The binder is an antibody Fv, a heavy-chain and a light-chain variable domain, and the target is an SCP2 domain-containing protein from Chlorarachniophyceae.

Target: MCGLFSGLKSDKIFALMQMGIKAQGEDLVKKIKAVFRFDITKKGKTVKYWLVDLKNGSGKIEEAKKTTKAQCTIKISDRNFAKLMKGTLNPMTAFTTGAVKVTGNVMLAMKLQKLTKLVKQAAPMSKL

Starting design: VH: EVQLVESGGGLVKPGGSLKLSCAASGFTFSDYSMSWVRQTPEKRLEWVAMISNVNNPTYYPDSVKGRFTISRDNAKNTLYLQMSSLRSEDTAMYYCARLDRELSFDYWGQGTLVTVSS VL: DIQMTQSPASQSASLGESVTITCLASQTIDDDLAWYQQKPGKSPQLLIYAADELEDGVPSRFSGSGSGTKFSFKISSLQAEDFVSYYCQQFTGIKATFGGGTKLEIK

In silico complex, binder last:
Amino acid sequence: MCGLFSGLKSDKIFALMQMGIKAQGEDLVKKIKAVFRFDITKKGKTVKYWLVDLKNGSGKIEEAKKTTKAQCTIKISDRNFAKLMKGTLNPMTAFTTGAVKVTGNVMLAMKLQKLTKLVKQAAPMSKL
Amino acid sequence: EVQLVESGGGLVKPGGSLKLSCAASGFTFSDYSMSWVRQTPEKRLEWVAMISNVNNPTYYPDSVKGRFTISRDNAKNTLYLQMSSLRSEDTAMYYCARLDRELSFDYWGQGTLVTVSS
Amino acid sequence: DIQMTQSPASQSASLGESVTITCLASQTIDDDLAWYQQKPGKSPQLLIYAADELEDGVPSRFSGSGSGTKFSFKISSLQAEDFVSYYCQQFTGIKATFGGGTKLEIK
Repeated sequence: MCGLFSGLKSDKIFALMQMGIKAQGEDLVKKIKAVFRFDITKKGKTVKYWLVDLKNGSGKIEEAKKTTKAQCTIKISDRNFAKLMKGTLNPMTAFTTGAVKVTGNVMLAMKLQKLTKLVKQAAPMSKL
Repeated sequence: EVQLVESGGGLVKPGGSLKLSCAASGFTFSDYSMSWVRQTPEKRLEWVAMISNVNNPTYYPDSVKGRFTISRDNAKNTLYLQMSSLRSEDTAMYYCARLDRELSFDYWGQGTLVTVSS
Repeated sequence: DIQMTQSPASQSASLGESVTITCLASQTIDDDLAWYQQKPGKSPQLLIYAADELEDGVPSRFSGSGSGTKFSFKISSLQAEDFVSYYCQQFTGIKATFGGGTKLEIK
């Protein structure tokens, strides 16, 4: 595990979401009530795991492990994660083409659109 | 290693039918959307079919819609292209290609030649 | 449908030189562009995805750039094996389209 921000676009996005949780976490927990794990890939290999807990307390986002449990697991490349959060990749196209793989409760994945608003509120779109 | 091996090409008269196969190995076949891409004698590359790995919906350009059917058998790790009402402009090398999570074709077979001629 | 206009159709160059190939999209495709190399008698091989990301095992003399509608592909310090054909391809939606190709020939 070499260096924070070792070139992953998702690292900046998760940092922005951590900031957004500080301000809006209680409301998001009420709206979402779910625990997610993101498996971020680069060149076909998972290079980082993130836990997004929007079920408990006022919410929490932190680096995770392959063994970390979640109700919904989302496997996506670093680049395509950034495009989804920017709104330049259609979620249905990503799902259909296999750009994103969702395991567990797929209906919970639909609630993740609320996270894109956190990122937009915390940073200009050009920074994604 | 990922391998894709096409078969079933040959010479067929206009109006005829042909079924292509692509044997996949070296990866979890059911995890990937798959495509057929053809290369014409003029060396133009043309996408002709895609089948999603999510409940197997299929997609075609207008040029082959209604004449070509892509399908897959995940138990046999095999992709198919059923072609019917073949025309001379369908003459091409037909490639099986895997769609990766970066939305590009990361692996291609060696191709199988389809010639439509009187 | 999105049309990809690739230029030039052919290009001559000498060993050790650099060349640039361009693709223009008829509408924005963000960075959903790939570059392929095709050797005679072989299938295409992916070199670059997402406009500027090198596929594993691809030499660093290959590079890509651009976003939106204009994209460039560059080979620095041409090697003998580089004098083959190259194609761009967009995949913004489900319907992929390819550029017309560029054949690179040795002087």

Every structure and every binding effect described here came from computation and would need laboratory experiments to confirm it. Residues are numbered sequentially along each chain; those without a chain label belong to the target.

The site combined a basic surface (K42, K43, K75, R79, K83, K101) with a stretch running from T93 through F95, T96 and T97 to G98 and A99. In the starting model, the heavy chain covered that stretch: S33 and S52 hydrogen-bonded to its backbone, while V54 lay against F95 and L103 against A99. Heavy-chain D31 paired with K101. The light chain set acidic residues against the basic surface, D31 facing R79 and K83, D32 facing K83, and D56 facing K43.

### Trial 1: heavy-chain L103Y, light-chain D31E and D32G

The first trial combined three swaps. Heavy-chain L103, in CDR-H3, had packed against A99. In CDR-L1, light-chain D31 had formed salt bridges with R79 and K83, and D32 one with K83. Predicted binding was greatly reduced, and the starting design remained the current lead. The model gave no dependable placement for the new side chains. Glutamate keeps the charge of D31 but is longer, so it may have suited the same pairing less well; the trial cannot separate this from the other swaps.

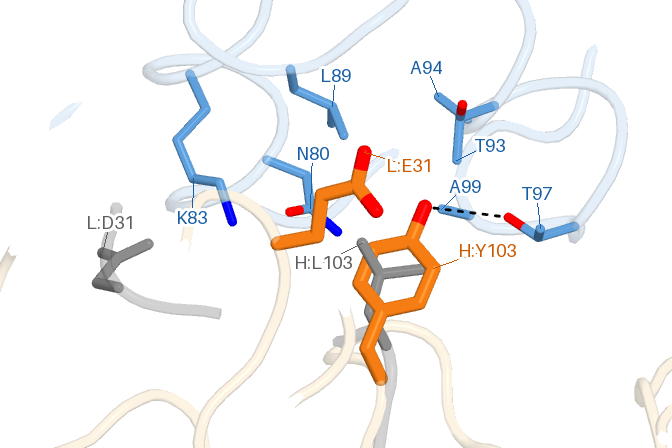
Heavy-chain L103Y and light-chain D31E near N80, K83, L89, T93, A94, T97 and A99, with the old side chain in gray, the new one in orange and the target's residues in blue. In every panel, a dashed line is a polar contact in that particular model; some don't hold up in repeat predictions, and the text doesn't count them.

### Trial 2: heavy-chain L103F, light-chain L54F and I94L

Here L103 again started against A99. Light-chain L54, in CDR-L2, held K43 through a backbone hydrogen bond, and I94, in CDR-L3, lay at the edge of T93, T96 and T97. Predicted binding was unchanged, so the current lead stayed. F103 reached L89, T97 and A99, F54 kept its backbone bond, and L94 packed on T93 and T96. Elsewhere, heavy-chain M50 lost its contact with T97. Each swap exchanged one greasy side chain for another, which may explain the small net effect.

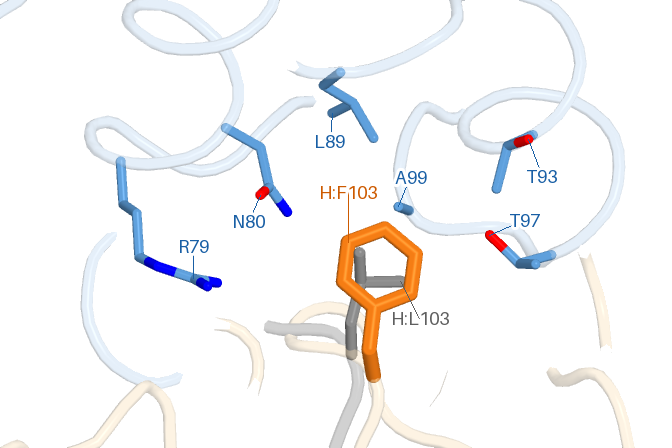
Heavy-chain L103F with R79, N80, L89, T93, T97 and A99.

### Trial 3: heavy-chain L99T, light-chain D31W and D52R

Heavy-chain L99, in CDR-H3, had packed on T97, and light-chain D31 had paired with R79 and K83. Light-chain D52, in CDR-L2, had no steady contact. This variant was a much poorer predicted binder, with no reliable arrangement of the new residues, and the current lead stood. The light-chain swaps removed two negative charges and added a positive one facing a basic surface, a likely but unisolated cause.

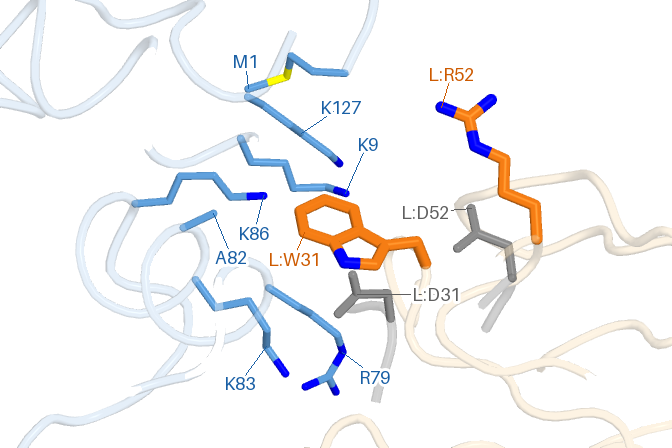
Light-chain D31W and D52R near M1, K9, R79, A82, K83, K86 and K127.

### Trial 4: heavy-chain L99N and R101Y, light-chain D32Q

L99 packed on T97 and light-chain D32 paired with K83. Heavy-chain R101 made a backbone hydrogen bond to N80, and its side chain bonded to the backbone of G98. The modelled interaction was neither stronger nor weaker, and the current lead was kept. Y101 packed on K75, A99, V100 and K101, with backbone bonds to S77 and N80. N99 and Q32 made only marginal contact, and heavy-chain D31 moved its salt bridge from K101 to K75. The new packing around Y101 may have offset what was lost.

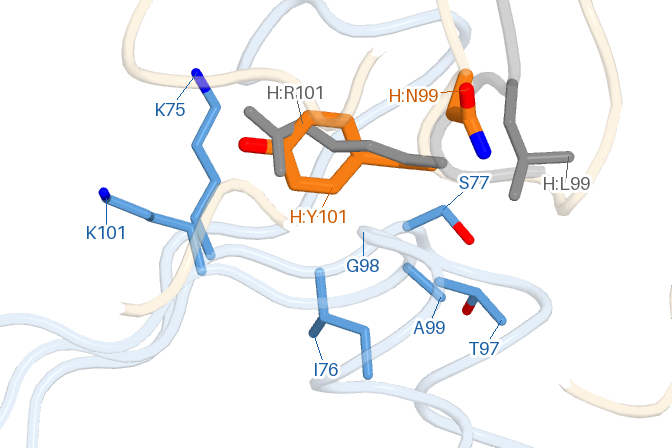
Heavy-chain R101Y and L99N beside K75, I76, S77, T97, G98, A99 and K101.

### Trial 5: heavy-chain L99I and R101Y, light-chain D31G

The same two heavy-chain positions were changed, L99 from its place on T97 and R101 from its bonds to N80 and G98. Light-chain D31 again gave up its pairing with R79 and K83. The design was predicted to bind far worse, and it did not replace the current lead. No trustworthy contacts were modelled. Glycine has no side chain to carry the lost charge, which may have contributed, though L99I cannot be excluded.

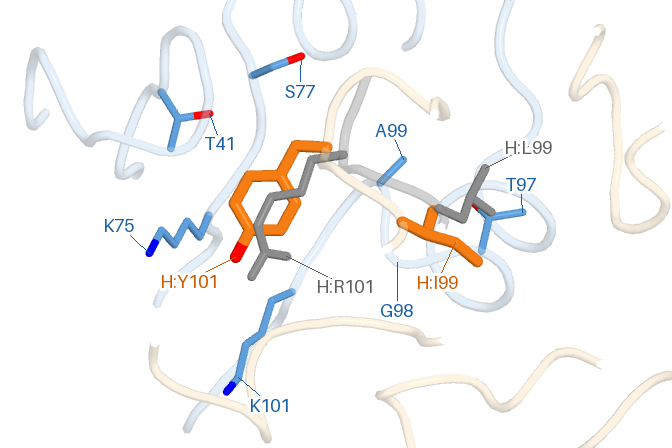
Heavy-chain R101Y and L99I around T41, K75, S77, T97, G98, A99 and K101.

### Trial 6: heavy-chain D31E and L103Q, light-chain A50D

Heavy-chain D31, in CDR-H1, had bridged to K101, L103 had packed on A99, and light-chain A50, in CDR-L2, had rested on R79. Predicted binding fell sharply and the current lead held. The model was too uncertain to show what the replacements touched. Glutamine is polar where leucine had met A99, a plausible source of some of the loss.

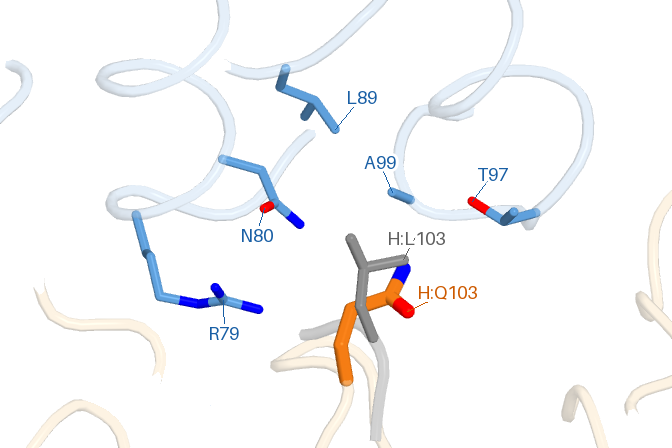
Heavy-chain L103Q near R79, N80, L89, T97 and A99.

### Trial 7: light-chain D30N, D32M and D56E

All three swaps fell on light-chain acids: D30 hydrogen-bonded to T88, D32 paired with K83, and D56 paired with K43. The modelled interaction became plainly weaker, leaving the current lead in place. The new contacts could not be resolved. D30N and D32M together took two negative charges from a lysine-rich area, which may have mattered, although Q32 had been tolerated in other company.

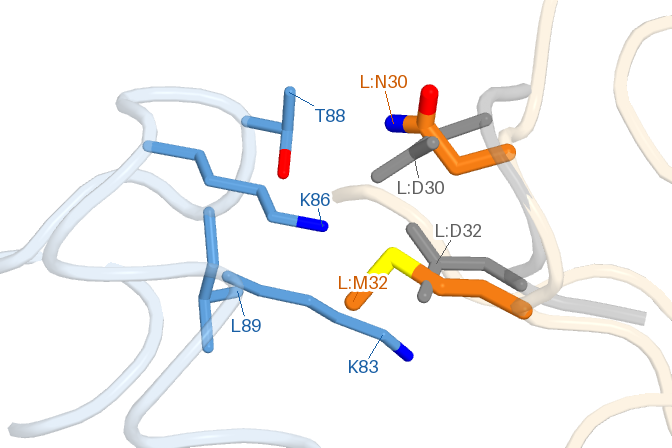
Light-chain D32M and D30N facing K83, K86, T88 and L89.

### Trial 8: heavy-chain V54P and E102S, light-chain D31L

Heavy-chain V54, in CDR-H2, had packed on F95, and E102, in CDR-H3, had hydrogen-bonded to S77. Light-chain D31 had its usual partners, R79 and K83. The result was a much poorer predicted binder, and the current lead was retained. No new contact could be assigned with confidence. Leucine cannot pair with the basic residues as aspartate did, one probable factor among three swaps.

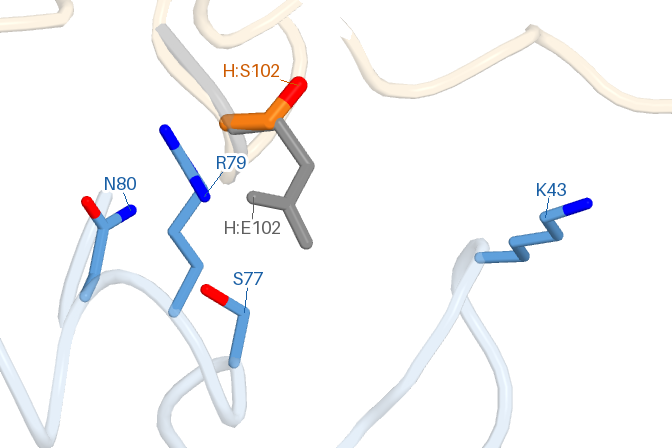
Heavy-chain E102S, laid onto the earlier design's pose, with K43, S77, R79 and N80.

### Trial 9: heavy-chain N53G, L99T and R101E

Heavy-chain N53, in CDR-H2, had only grazed T96, T97 and G98. L99 packed on T97, and R101 bonded to N80 and G98. Predicted binding was unchanged, although the binder shifted its pose; the current lead carried on. E101 hydrogen-bonded to T41 and to the backbone of G44, packed on S77 and kept its backbone bond to N80. G53 and T99 made no steady contact, and V54 left F95. The polar contacts of E101 may have balanced the lost packing.

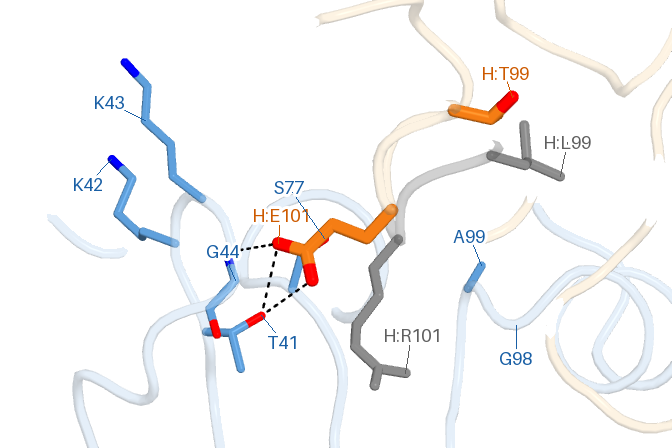
Heavy-chain R101E and L99T with T41, K42, K43, G44, S77, G98 and A99.

### Trial 10: heavy-chain S52A, light-chain A50R and D52A

Heavy-chain S52, in CDR-H2, had packed on T96 and hydrogen-bonded to its backbone. Light-chain A50 had packed on R79, while light-chain D52 had no steady partner. The variant was predicted to bind far worse, so the current lead was not displaced. Its interface was not modelled reliably. Alanine lacks the hydroxyl that serine had used at T96, which may account for part of the drop.

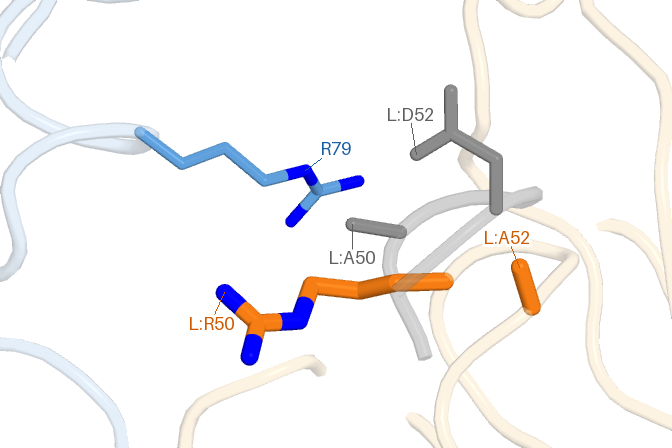
Light-chain A50R and D52A near R79.

### Trial 11: light-chain D30T, D32G and D52S

D30 had hydrogen-bonded to T88 and D32 had paired with K83; D52 again began without a steady contact. Predicted binding was greatly reduced, and the current lead was unaffected. The replacements had no well-defined positions. Three negative charges were lost together beside a basic surface, the likeliest explanation, but the trial does not rank them.

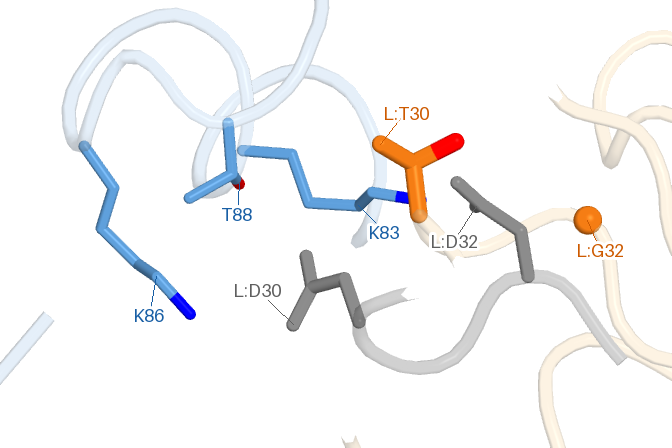
Light-chain D30T and D32G, laid onto the earlier design's pose, with K83, K86 and T88.

### Trial 12: heavy-chain Y32W, N55I and R101M

Heavy-chain Y32, in CDR-H1, and N55, in CDR-H2, had no steady contacts, while R101 held N80 and G98. Predicted binding improved, and this design became the current lead. W32 packed on K101. M101 packed on K75, I76 and K101 and kept the backbone bond to N80. I55 still touched nothing steadily. Light-chain E53 gained a salt bridge with K42, while heavy-chain S52 and Y59 lost packing on T96. Replacing a positive side chain with an uncharged one beside K75 and K101 may have helped, but the swaps were not tested apart.

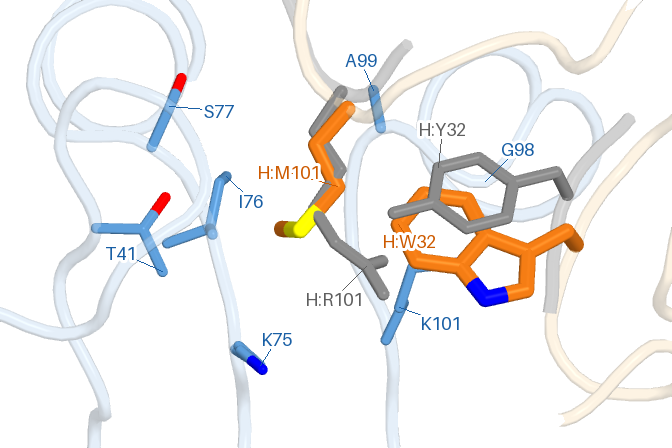
Heavy-chain R101M and Y32W around T41, K75, I76, S77, G98, A99 and K101.

### Trial 13: heavy-chain S33T, N53W and P57A

In the new lead, heavy-chain S33 hydrogen-bonded to the backbone of T96 and T97. N53 only skimmed the stretch from F95 to G98 and K101, and P57, in CDR-H2, had no steady contact. The modelled interaction grew stronger again, and this variant took over as the current lead. T33 preserved both bonds. W53 packed on F95, G98 and K101 and hydrogen-bonded to the backbone of F95; A57 remained without contact. The large aromatic side chain probably contributed by covering more of this surface.

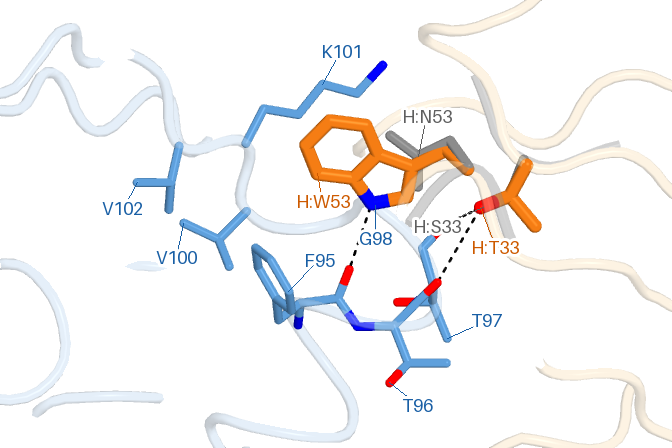
Heavy-chain N53W and S33T with F95, T96, T97, G98, V100, K101 and V102.

### Trial 14: light-chain D31E, Y49D and D56W

Light-chain D31 now packed on R79 as well as pairing with R79 and K83. Y49, a framework residue, packed on K43 and hydrogen-bonded to its backbone, while D56 no longer had a steady contact. This was a poorer predicted binder, and the current lead survived. E31 merely brushed R79, D49 and W56 made no steady contact, and light-chain D30 lost a salt bridge with K83. The weakened charge pairing and the loss of the tyrosine's contacts may both have counted.

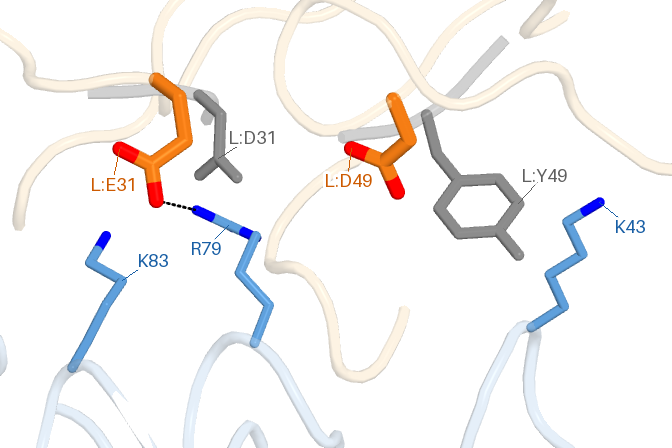
Light-chain D31E and Y49D near K43, R79 and K83.

### Trial 15: heavy-chain I55L, M101A and E102H

I55 made slight contact with T96, M101 packed on K75, I76 and K101, and E102 held R79 through a salt bridge and a backbone hydrogen bond. Predicted binding was reduced, and the current lead remained. A101 kept only the backbone bond to N80. H102 turned to S77, and L55 had no steady contact. Light-chain D52 and E53 gained salt bridges with R79, while D32 lost its own. Alanine is too small to replace methionine's packing, a probable part of the loss.

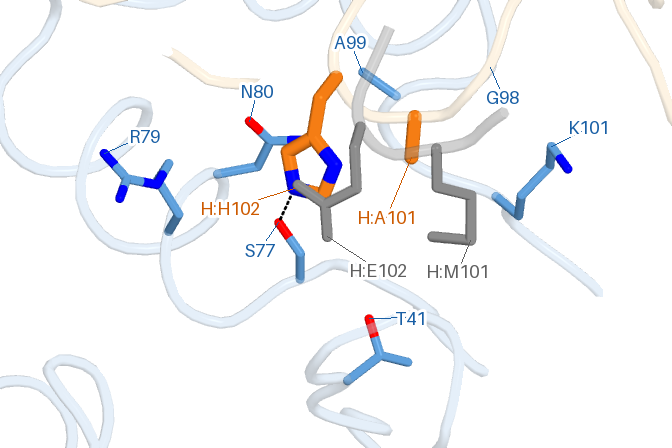
Heavy-chain M101A and E102H beside T41, S77, R79, N80, G98, A99 and K101.

### Trial 16: heavy-chain T33S, W53N and I55N

T33 bonded to the backbone of T96 and T97, W53 covered F95, G98 and K101, and I55 grazed T96. The variant was predicted to bind worse, and the current lead was kept. S33 retained both bonds and N55 the same slight contact, whereas N53 fell back to marginal contact. Heavy-chain W32 and M50 gained packing on K101 and T97. The smaller asparagine's lost packing at position 53 is the clearest candidate, though not an isolated one.

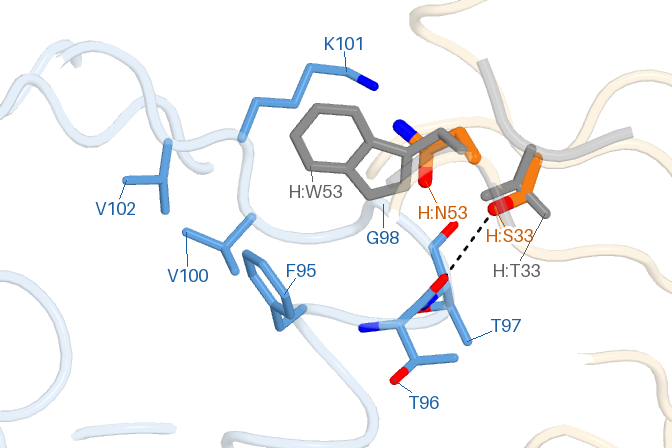
Heavy-chain W53N and T33S near F95, T96, T97, G98, V100, K101 and V102.

### What this target wants from a binder

The best predicted design was the one from trial 13, far better by prediction than the start. It carried heavy-chain Y32W, S33T, N53W, N55I, P57A and R101M.

Final design: VH: EVQLVESGGGLVKPGGSLKLSCAASGFTFSDWTMSWVRQTPEKRLEWVAMISWVINATYYPDSVKGRFTISRDNAKNTLYLQMSSLRSEDTAMYYCARLDMELSFDYWGQGTLVTVSS VL: DIQMTQSPASQSASLGESVTITCLASQTIDDDLAWYQQKPGKSPQLLIYAADELEDGVPSRFSGSGSGTKFSFKISSLQAEDFVSYYCQQFTGIKATFGGGTKLEIK

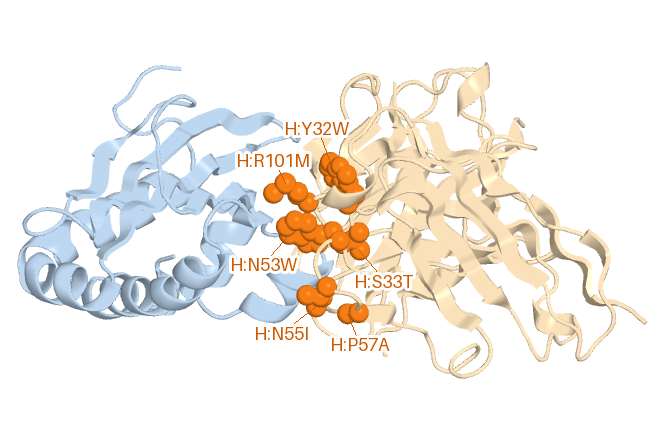
The whole final complex, with the target in pale blue, the binder in pale orange and the side chains that differ from the start as orange spheres.

The predictions favor a heavy chain that covers F95 to K101 and a light chain that presents negative charge to the basic surface. At heavy-chain position 53, a large aromatic is favored: tryptophan came with a gain and its replacement by asparagine with a loss, each time among other swaps. At 101, methionine is the best-supported choice; tyrosine and glutamate each appeared in an unchanged design, and alanine in a weaker one. Position 33 needs a small hydroxyl side chain for the backbone of T96 and T97, and serine and threonine both supplied it. Position 103 favors a greasy residue, since phenylalanine was tolerated while tyrosine and glutamine appeared only in much weaker designs. Position 99 looks more forgiving, as asparagine and threonine each occurred in an unchanged design.

On the light chain, aspartate at 31 is the choice to protect. Every trial that replaced it lost predicted binding, even with glutamate, though never as a single swap. Aspartate at 30 and 32 is also favored, with less certainty at 32, where glutamine was once tolerated. Tyrosine at 49 and alanine at 50 are best kept on present evidence. The main things to avoid are stripping acids from the light chain, placing positive charge against the basic surface, and trimming the heavy-chain side chains that pack at 53 and 101.